Scientist: Let's put the two chains down first. The target is a Uma2 family endonuclease from a Bryobacterales bacterium, and the binder is a 70-residue minibinder.
Target sequence: MVMSSTTLVPVEEYLRYSEKPNCEYKDGVVYPKAMPAKFHSIIQSALLMLLRAQGVRPLPELTVRISATKYLVPDVVVASRFPGPYPTEPVQLCCEILSPEDRLVAMLGKCEEYHAWGVPFCWVIDPVKRTAWEYHSGLEPLRVATDLRAGELAVNLEELFSELDSGPI
Starting binder sequence: MKIVLTPEELIKLIKENLPKIPEEILIKRLEKLPVMPIPFPDKEDGKKYVAEFKREGDKWVLKDKREVIQ

Co-folded model of the target and the binder:
């Protein structure tokens, strides 16, 4: 896609980026990721811990190559294996955690991209509102009451969000 | 009692409960998804639920009913 007011970046140039913060890439356009706030980081850390306790190996901030021209960075991913430096085949679960500048609609758009790539489960978590959503493509997003589920994985929301209330952070 | 649906029966159930979904999109998703949550109306108790169907071979088996907020 060509954006009339944006200089396009060749994908080979994007792959050589070492800029901070991490960037995403879609069809010639480089997108900086939102700066994570404390609540985003707490939830990301808690989510990794709770998923790892269930016998999977979640990874934070891993770039995924959805197509030759699309590189996205889910906040947390789960897969049975991680070949190469970046997944080029769909992972099992992609999780997005809202930062203050993120919009739910934008994160649901990322979930649709993961789903179209072949990811069967996508979660969106809002640390400020303490709400959690399961994305199911073509359906309204489900705001879950008790836990987030992805097949046999389940993350209890009370356990997850209680980390926001824990001292001495 | 075990509720088991063919893909055609599941598509019909989804269309009856979620009439805004284009059928061709739904068919493509059912080929790839291991689980399909189907919302149903909150009536007697004022709560909302999803019926979770899991793919087992060429059939869809109802595995759980789960409360949701939306």
């Amino acid at each position: 896609m060509v954006m009339s007011s944006t200089t396009l970046v060749p994908v080979e140039e994007y792959l050589r980026y070492s800029e901070k913060p991490n960037c995403e890439y879609k069809d010639g356009v480089v997108y900086p990721k939102a700066m994570p706030a404390k609540f985003h980081s707490i939830i990301q850390s808690a989510l990794l811990m709770l998923l790892r306790a269930q016998g999977v190996r979640p990874l934070p901030e891993l770039t995924v190559r959805i197509s030759a021209t699309k590189y996205l960075v889910p906040d947390v991913v789960v897969a049975s294996r991680f070949p190469g430096p970046y997944p080029t085949e769909p992972v099992q679960l992609c999780c997005e955690i809202l930062s203050p500048e993120d919009r739910l609609v934008a994160m649901l758009g990322k979930c649709e991209e993961y789903h179209a790539w072949g990811v069967p489960f996508c979660w969106v978590i809002d640390p400020v509102k303490r709400t959690a959503w399961e994305y199911h493509s073509g359906l309204e997003p489900l705001r879950v009451a008790t836990d987030l589920r992805a097949g046999e994985l389940a993350v209890n929301l009370e356990e997850l969000f209680s980390e926001l209330d824990s001292g001495p952070i | 009692m075990k509720i088991v649906l063919t893909p055609e029966e599941l598509i019909k159930l989804i269309k009856e409960n979620l009439p805004k979904i284009p059928e061709e999109i739904l068919i493509k998703r059912l080929e790839k998804l291991p689980v399909m949550p189907i919302p149903f109306p909150d009536k007697e108790d004022g709560k909302k639920y999803v019926a979770e169907f899991k793919r087992e071979g060429d059939k869809w088996v109802l595995k759980d009913k789960r409360e949701v907020i939306q």

Colleague: The site on the target combines a helical stretch (Glu112, His115, Ala116, Trp117), strand residues (Phe121, Glu134, Arg149, Ala150) and loops, notably Gly118 to Pro120, His136 to Leu139, and Leu142 to Thr146. It is partly greasy and partly charged. In the starting design, binder Leu18 and Ile21 lie against the Ser137–Leu139 loop, Arg29 pairs with target Glu112, Leu33 rests on Pro120, and Arg66 pairs with Glu134. The structures and the binding effects discussed here all come from computation; none has been measured.

Scientist: The first round pairs two substitutions near the binder's C-terminal end: Arg66Tyr on strand 4 and Gln70Met in the final loop. What happens?

Colleague: Predicted binding is reduced, so the parent sequence stays. Arg66 makes a salt bridge with target Glu134 and a side-chain hydrogen bond to the backbone of Asp147, while Gln70 touches Trp133. The model places neither new side chain reliably. Tyrosine has no positive charge to offer Glu134, which may contribute, but the substitutions come together and the loss can't be assigned to either.

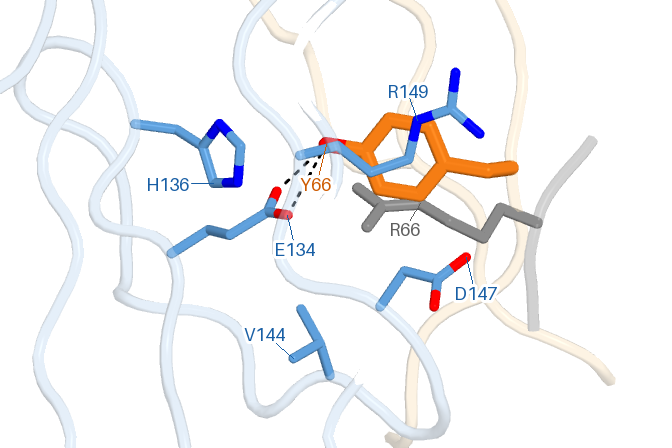
Arg66Tyr in close-up, with the old side chain in gray, the new one in orange and target residues Glu134, His136, Val144, Asp147 and Arg149 in blue. Throughout, dashed lines are the polar contacts of just the one model drawn; only those that persist from model to model count as bonds in the text.

Scientist: Next is a small change in the same loop, Val68Leu. Does one extra carbon matter?

Colleague: It ranks worse, and the parent sequence is kept. Val68 has only slight contact with target Arg143 and Ala145, and the position of Leu68 is uncertain. The contacts don't explain the loss.

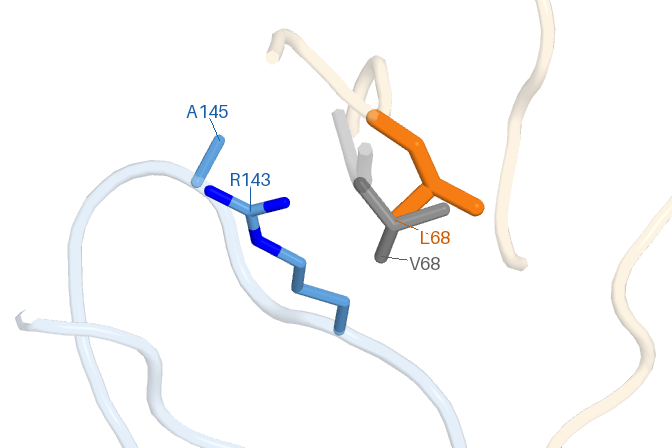
Val68Leu laid onto the earlier design's pose, near target Arg143 and Ala145.

Scientist: This round changes two loop residues on either side of helix 2: Leu18His and Leu33Ser. Both replace greasy side chains with polar ones.

Colleague: The pair is predicted to strengthen binding by a large margin, and both substitutions enter the parent sequence. His18 still lies against target Leu139. Leu33 rested on Pro120, whereas Ser33 sits against Gly118 and its side chain hydrogen-bonds to that residue's backbone. The binder also shifts: Arg29 gives up its salt bridge with Glu112 and moves onto His115, and Lys32 reaches Trp117. The small, polar serine probably suits the spot by Gly118, though this round can't divide the credit.

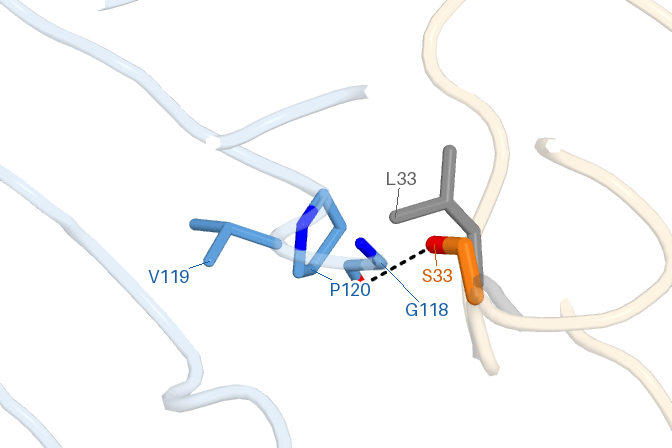
Leu33Ser, with the old binder laid onto the new pose, beside target Gly118, Val119 and Pro120.

Scientist: From that new parent sequence, take helix 2 and try Lys32Val. Would a greasy residue do better there?

Colleague: No, it is expected to be a weaker binder, and Lys32 stays. The lysine lies along target Trp117; the valine turns to His115, Gly118 and Pro120 instead. The pose shifts, and Ser33 loses its packing against Gly118. A likely reason is that valine is too short to cover the tryptophan as lysine does.

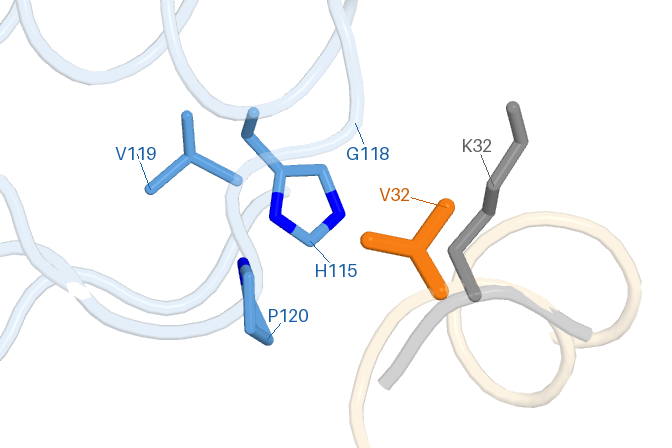
Lys32Val, with the old binder laid onto the new pose, near target His115, Gly118, Val119 and Pro120.

Scientist: One turn earlier on the same helix is Arg29. What does Arg29Met do?

Colleague: Predicted binding is essentially unchanged, so the parent sequence stands. Arg29 touches target His115 and Ser137, while Met29 leans on Gly138 and Leu139 in a shifted pose. Lys32 loses Trp117 in the process, but Pro34 gains Pro120 and Phe121. The new greasy contacts may offset the lost ones, which suggests that a positive charge isn't essential here.

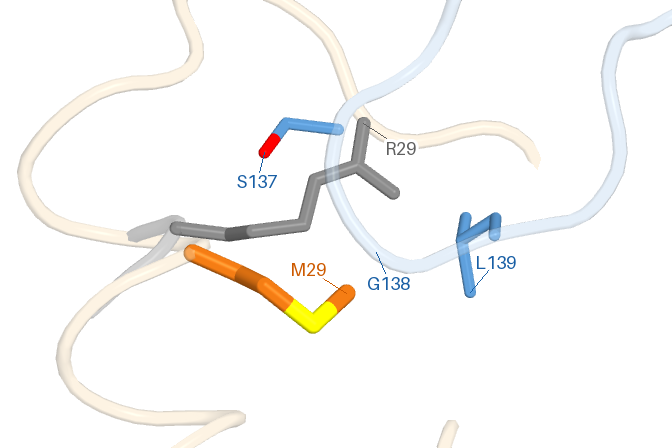
Arg29Met, with the old binder laid onto the new pose, beside target Ser137, Gly138 and Leu139.

Scientist: The same position comes up again, now as Arg29Gln together with Pro39Phe on strand 2.

Colleague: This pair ranks far worse and is dropped. In the parent sequence, Pro39 fits against target His136 and Leu139, and Arg29 against His115 and Ser137. Neither replacement has a dependable position in the model. Phenylalanine is much bulkier than proline and may not fit, but nothing here separates its effect from that of glutamine.

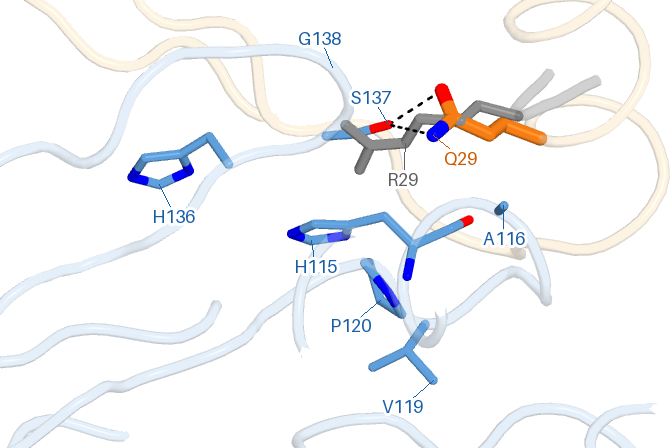
Arg29Gln in close-up, with target His115, Ala116, Val119, Pro120, His136, Ser137 and Gly138.

Scientist: Back to the C-terminal loop, with Ile69Tyr and Gln70Glu together. How do they fare?

Colleague: They are predicted to weaken binding greatly, so neither is kept. Tyr69 keeps the backbone-to-backbone hydrogen bond with target Ala145 but loses Ile69's packing on Thr146. Gln70's side chain hydrogen-bonds to the backbone of Arg143; Glu70 loses that bond and makes only faint contact nearby. Both changes cost something, and their shares are unknown.

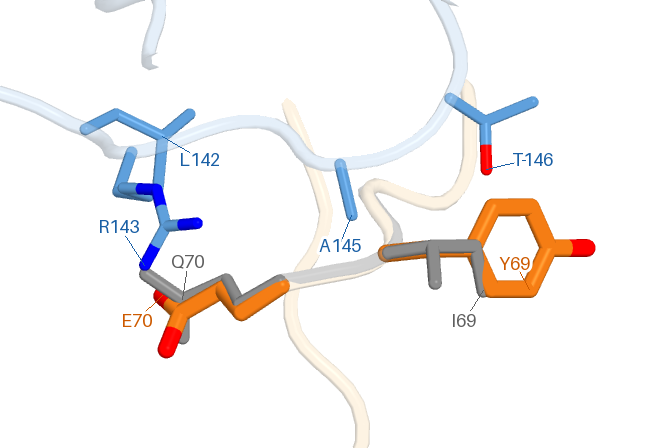
Ile69Tyr and Gln70Glu near target Leu142, Arg143, Ala145 and Thr146.

Scientist: Now Lys32Ala on helix 2, combined with Gln70His in the loop.

Colleague: Predicted binding is sharply reduced, and the parent sequence holds. Ala32 can't reach target Trp117, and His70 makes no lasting contact, so the hydrogen bond to Arg143's backbone disappears. New salt bridges form elsewhere, from Lys54 to Glu152 and from Asp64 to Arg149, yet they don't rescue the design. The short alanine plausibly hurts, as valine did, but the histidine may share the blame.

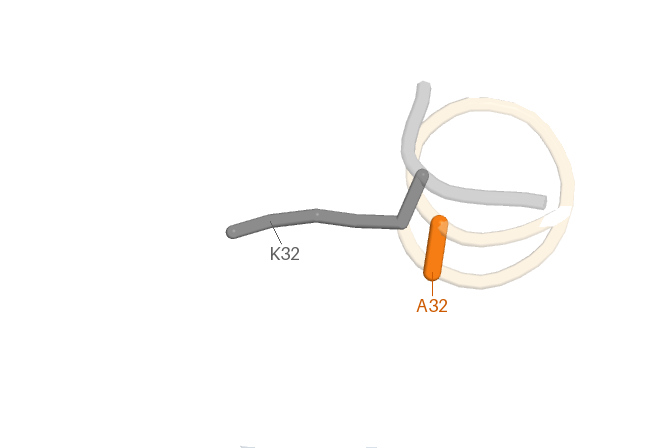
Lys32Ala, with the old binder laid onto the new pose and no target residue close enough to be drawn.

Scientist: What about the charged strand residues? This round has Glu52Asp on strand 3 and Arg66Leu on strand 4.

Colleague: The double substitution is expected to be a much weaker binder, so both originals remain. Glu52 lies against target Phe121, and its side chain hydrogen-bonds to Gly151's backbone; Arg66 pairs with Glu134. The model gives no trustworthy placement for Asp52 or Leu66. Leucine can't form a salt bridge, and aspartate is shorter than glutamate, so either could be at fault.

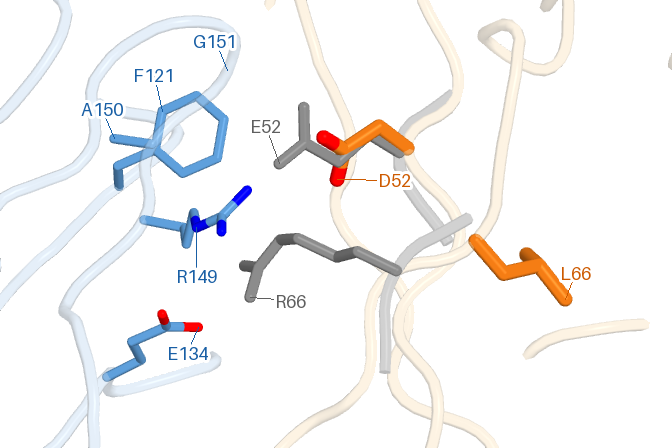
Glu52Asp and Arg66Leu laid onto the earlier design's pose, near target Phe121, Glu134, Arg149, Ala150 and Gly151.

Scientist: Lys32 once more, alone this time: Lys32Ser.

Colleague: It ranks worse, and lysine stays. Ser32 only brushes target Trp117 and its neighbors Pro90, Ala116 and Gly118. As with valine, the probable cause is lost reach across the tryptophan; being polar is not enough.

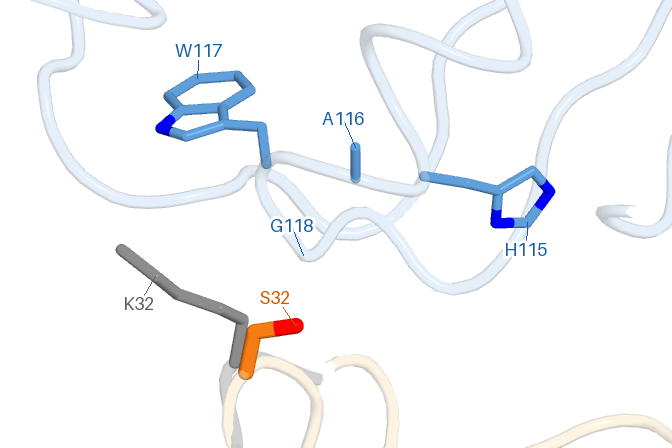
Lys32Ser beside target His115, Ala116, Trp117 and Gly118.

Scientist: And a conservative swap at position 29, Arg29Lys, which keeps the positive charge?

Colleague: Even so, it is predicted to weaken binding, and Arg29 is retained. Lys29 still touches target Ser137 but no longer His115. Unlike methionine, it finds no replacement contact on Gly138 and Leu139, which may be why it does less well.

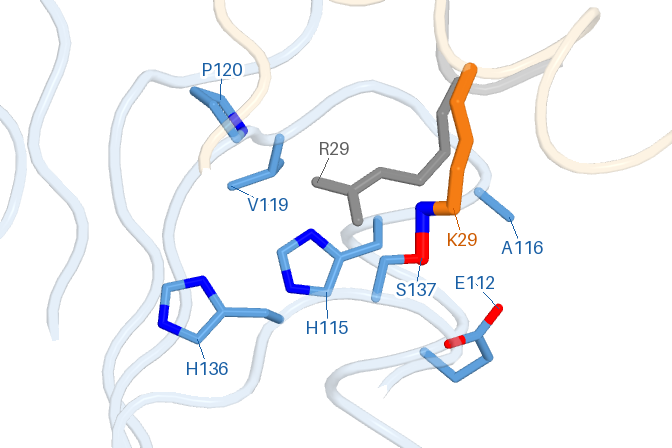
Arg29Lys near target Glu112, His115, Ala116, Val119, Pro120, His136 and Ser137.

Scientist: On strand 2, Val35Tyr puts a large aromatic ring in the middle of the interface. Does that help?

Colleague: Predicted binding is reduced, and valine stays. Tyr35 actually touches more of the target: it keeps Pro120 and Phe121, adds Gln92 and Gly151, and hydrogen-bonds to Glu152. But Lys32 leaves Trp117, Ser33 leaves Gly118, and Ile69 leaves Thr146. The larger side chain probably gains its own contacts at its neighbors' expense.

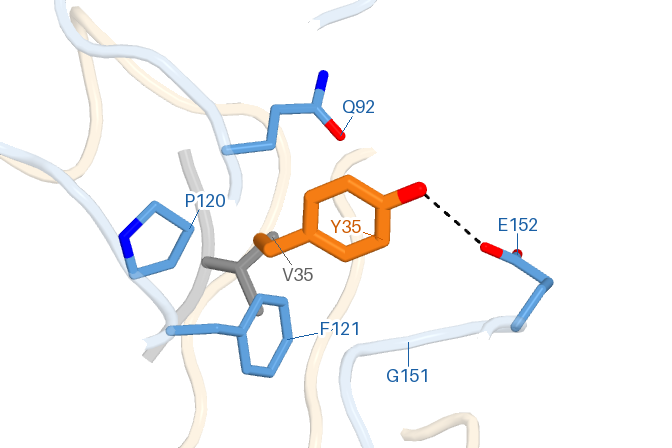
Val35Tyr beside target Gln92, Pro120, Phe121, Gly151 and Glu152.

Scientist: Further along strand 2 is Ile38, which has no steady contact with the target. What does Ile38Met do?

Colleague: It ranks better and joins the parent sequence. Met38 comes just within reach of target His136 and Leu139. Its longer, flexible side chain may help, but the contact is so light that it hardly accounts for the gain.

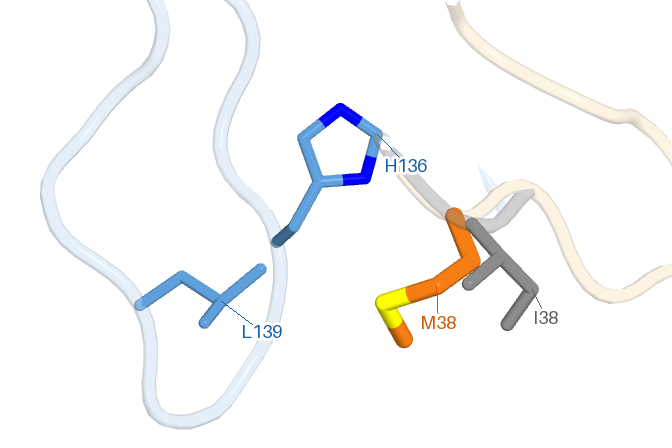
Ile38Met near target His136 and Leu139.

Scientist: Building on that, strand 3 offers Lys48Ile, a charged residue exchanged for a greasy one.

Colleague: Predicted binding is improved, and Ile48 is carried forward. Both side chains lie against target Leu142, but isoleucine is the more natural partner for a greasy leucine. Nearby, Val68 now meets Val144, and Gln70 swaps its hydrogen bond to Arg143's backbone for packing on Leu142.

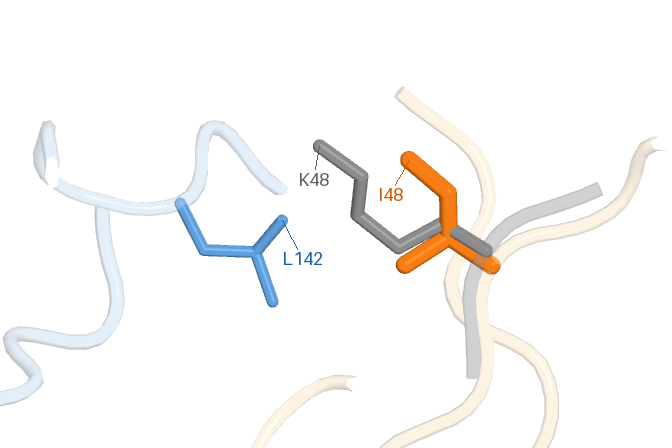
Lys48Ile beside target Leu142.

Scientist: Ser33 arrived with a partner. Does Ser33Gly show what the serine does by itself?

Colleague: It does: the glycine version is expected to be a weaker binder, so serine stays. Gly33 has no side chain to hydrogen-bond to target Gly118's backbone, and it makes only slight contact there. Losing that bond is the likely cause, although Lys32 gains some contact with Gly118.

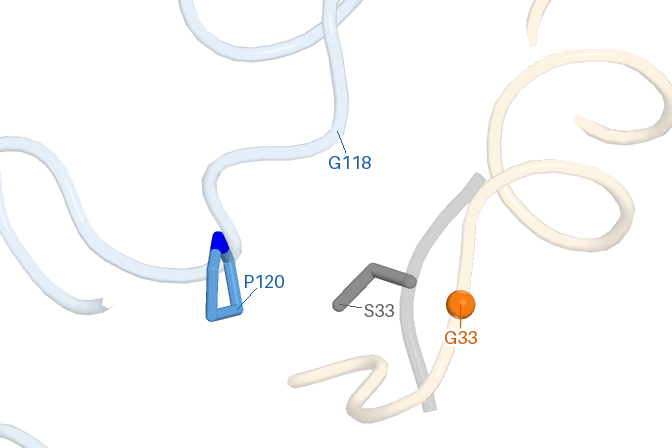
Ser33Gly near target Gly118 and Pro120.

Scientist: Position 35 again, with a gentler change: Val35Ile.

Colleague: Predicted binding is about the same, and the parent sequence keeps valine. Ile35 rests on target Pro120 and Phe121 just as valine does. A modest greasy side chain seems to be what this spot accepts, and one extra carbon adds nothing noticeable.

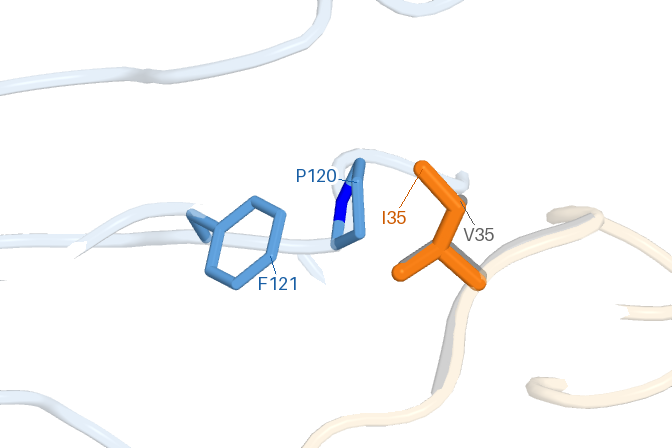
Val35Ile beside target Pro120 and Phe121.

Scientist: Now a pair that makes the surface more polar: Ile21Gln in the loop before helix 2, and Glu52Asn on strand 3.

Colleague: That pair ranks far worse and is rejected. Ile21 sits against target Gly138 and Leu139; Gln21 hydrogen-bonds to Ser137 instead and loses Leu139. Asn52 loses Glu52's hydrogen bond to Gly151's backbone and most of its contact with Phe121. Both losses look costly, and this round can't weigh them separately.

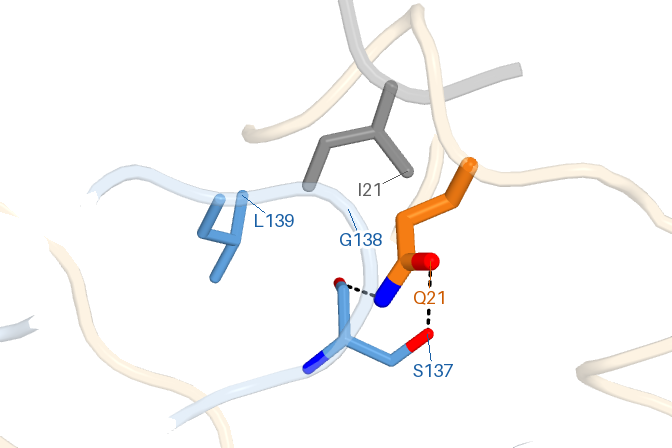
Ile21Gln near target Ser137, Gly138 and Leu139.

Scientist: Then Ile21Lys, on its own, tests that loop position directly.

Colleague: This single substitution is predicted to weaken binding by a large margin, so Ile21 remains. Lys21 hydrogen-bonds to target Ser137 and still touches Gly138, but it abandons Leu139. Placing a charged side chain where a greasy one met leucine is the probable cost, and the new hydrogen bonds don't repay it.

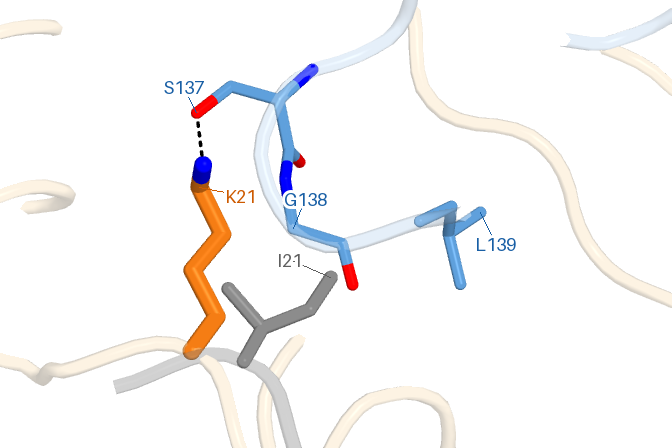
Ile21Lys near target Ser137, Gly138 and Leu139.

Scientist: So which design comes out on top?

Colleague: The parent sequence as it now stands, carrying Leu18His, Leu33Ser, Ile38Met and Lys48Ile. It is predicted to bind far more strongly than the starting design.
Final binder sequence: MKIVLTPEELIKLIKENHPKIPEEILIKRLEKSPVMPMPFPDKEDGKIYVAEFKREGDKWVLKDKREVIQ

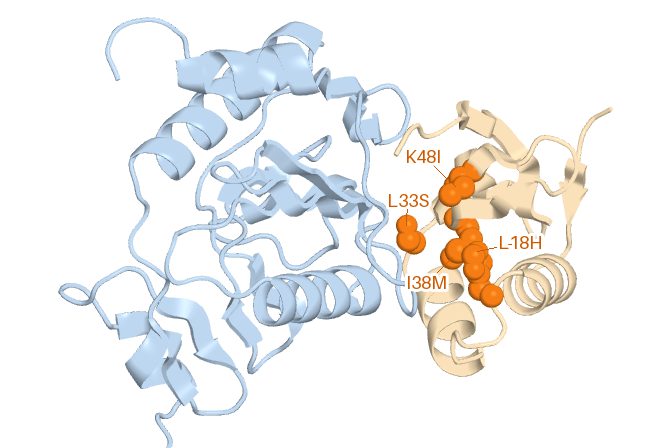
The whole final complex, with the target in pale blue, the binder in pale orange and the side chains that differ from the start as orange spheres.

Scientist: What does this target want from a binder?

Colleague: The predictions favor a greasy residue at 21 against target Leu139, and a compact one, valine or isoleucine, at 35 against Pro120 and Phe121. They favor isoleucine over lysine at 48, facing Leu142, and methionine over isoleucine at 38, for less obvious reasons. Position 33 wants a small side chain that can hydrogen-bond to Gly118's backbone, as serine does. Position 32 wants lysine's reach along Trp117; valine and serine each fall short alone. At 29, arginine and methionine rank alike, while lysine is worse.

Some lessons are less certain. Keeping Glu52, Arg66 and Gln70 looks wise, since every design that changes them ranks worse, but always with another substitution alongside. The same doubt covers Pro39 and Ile69, and His18 has been tested only together with Ser33. What to avoid is clearer: polar or charged side chains at 21, a bulky ring at 35, and new contacts that pull neighboring residues off Trp117 and Gly118.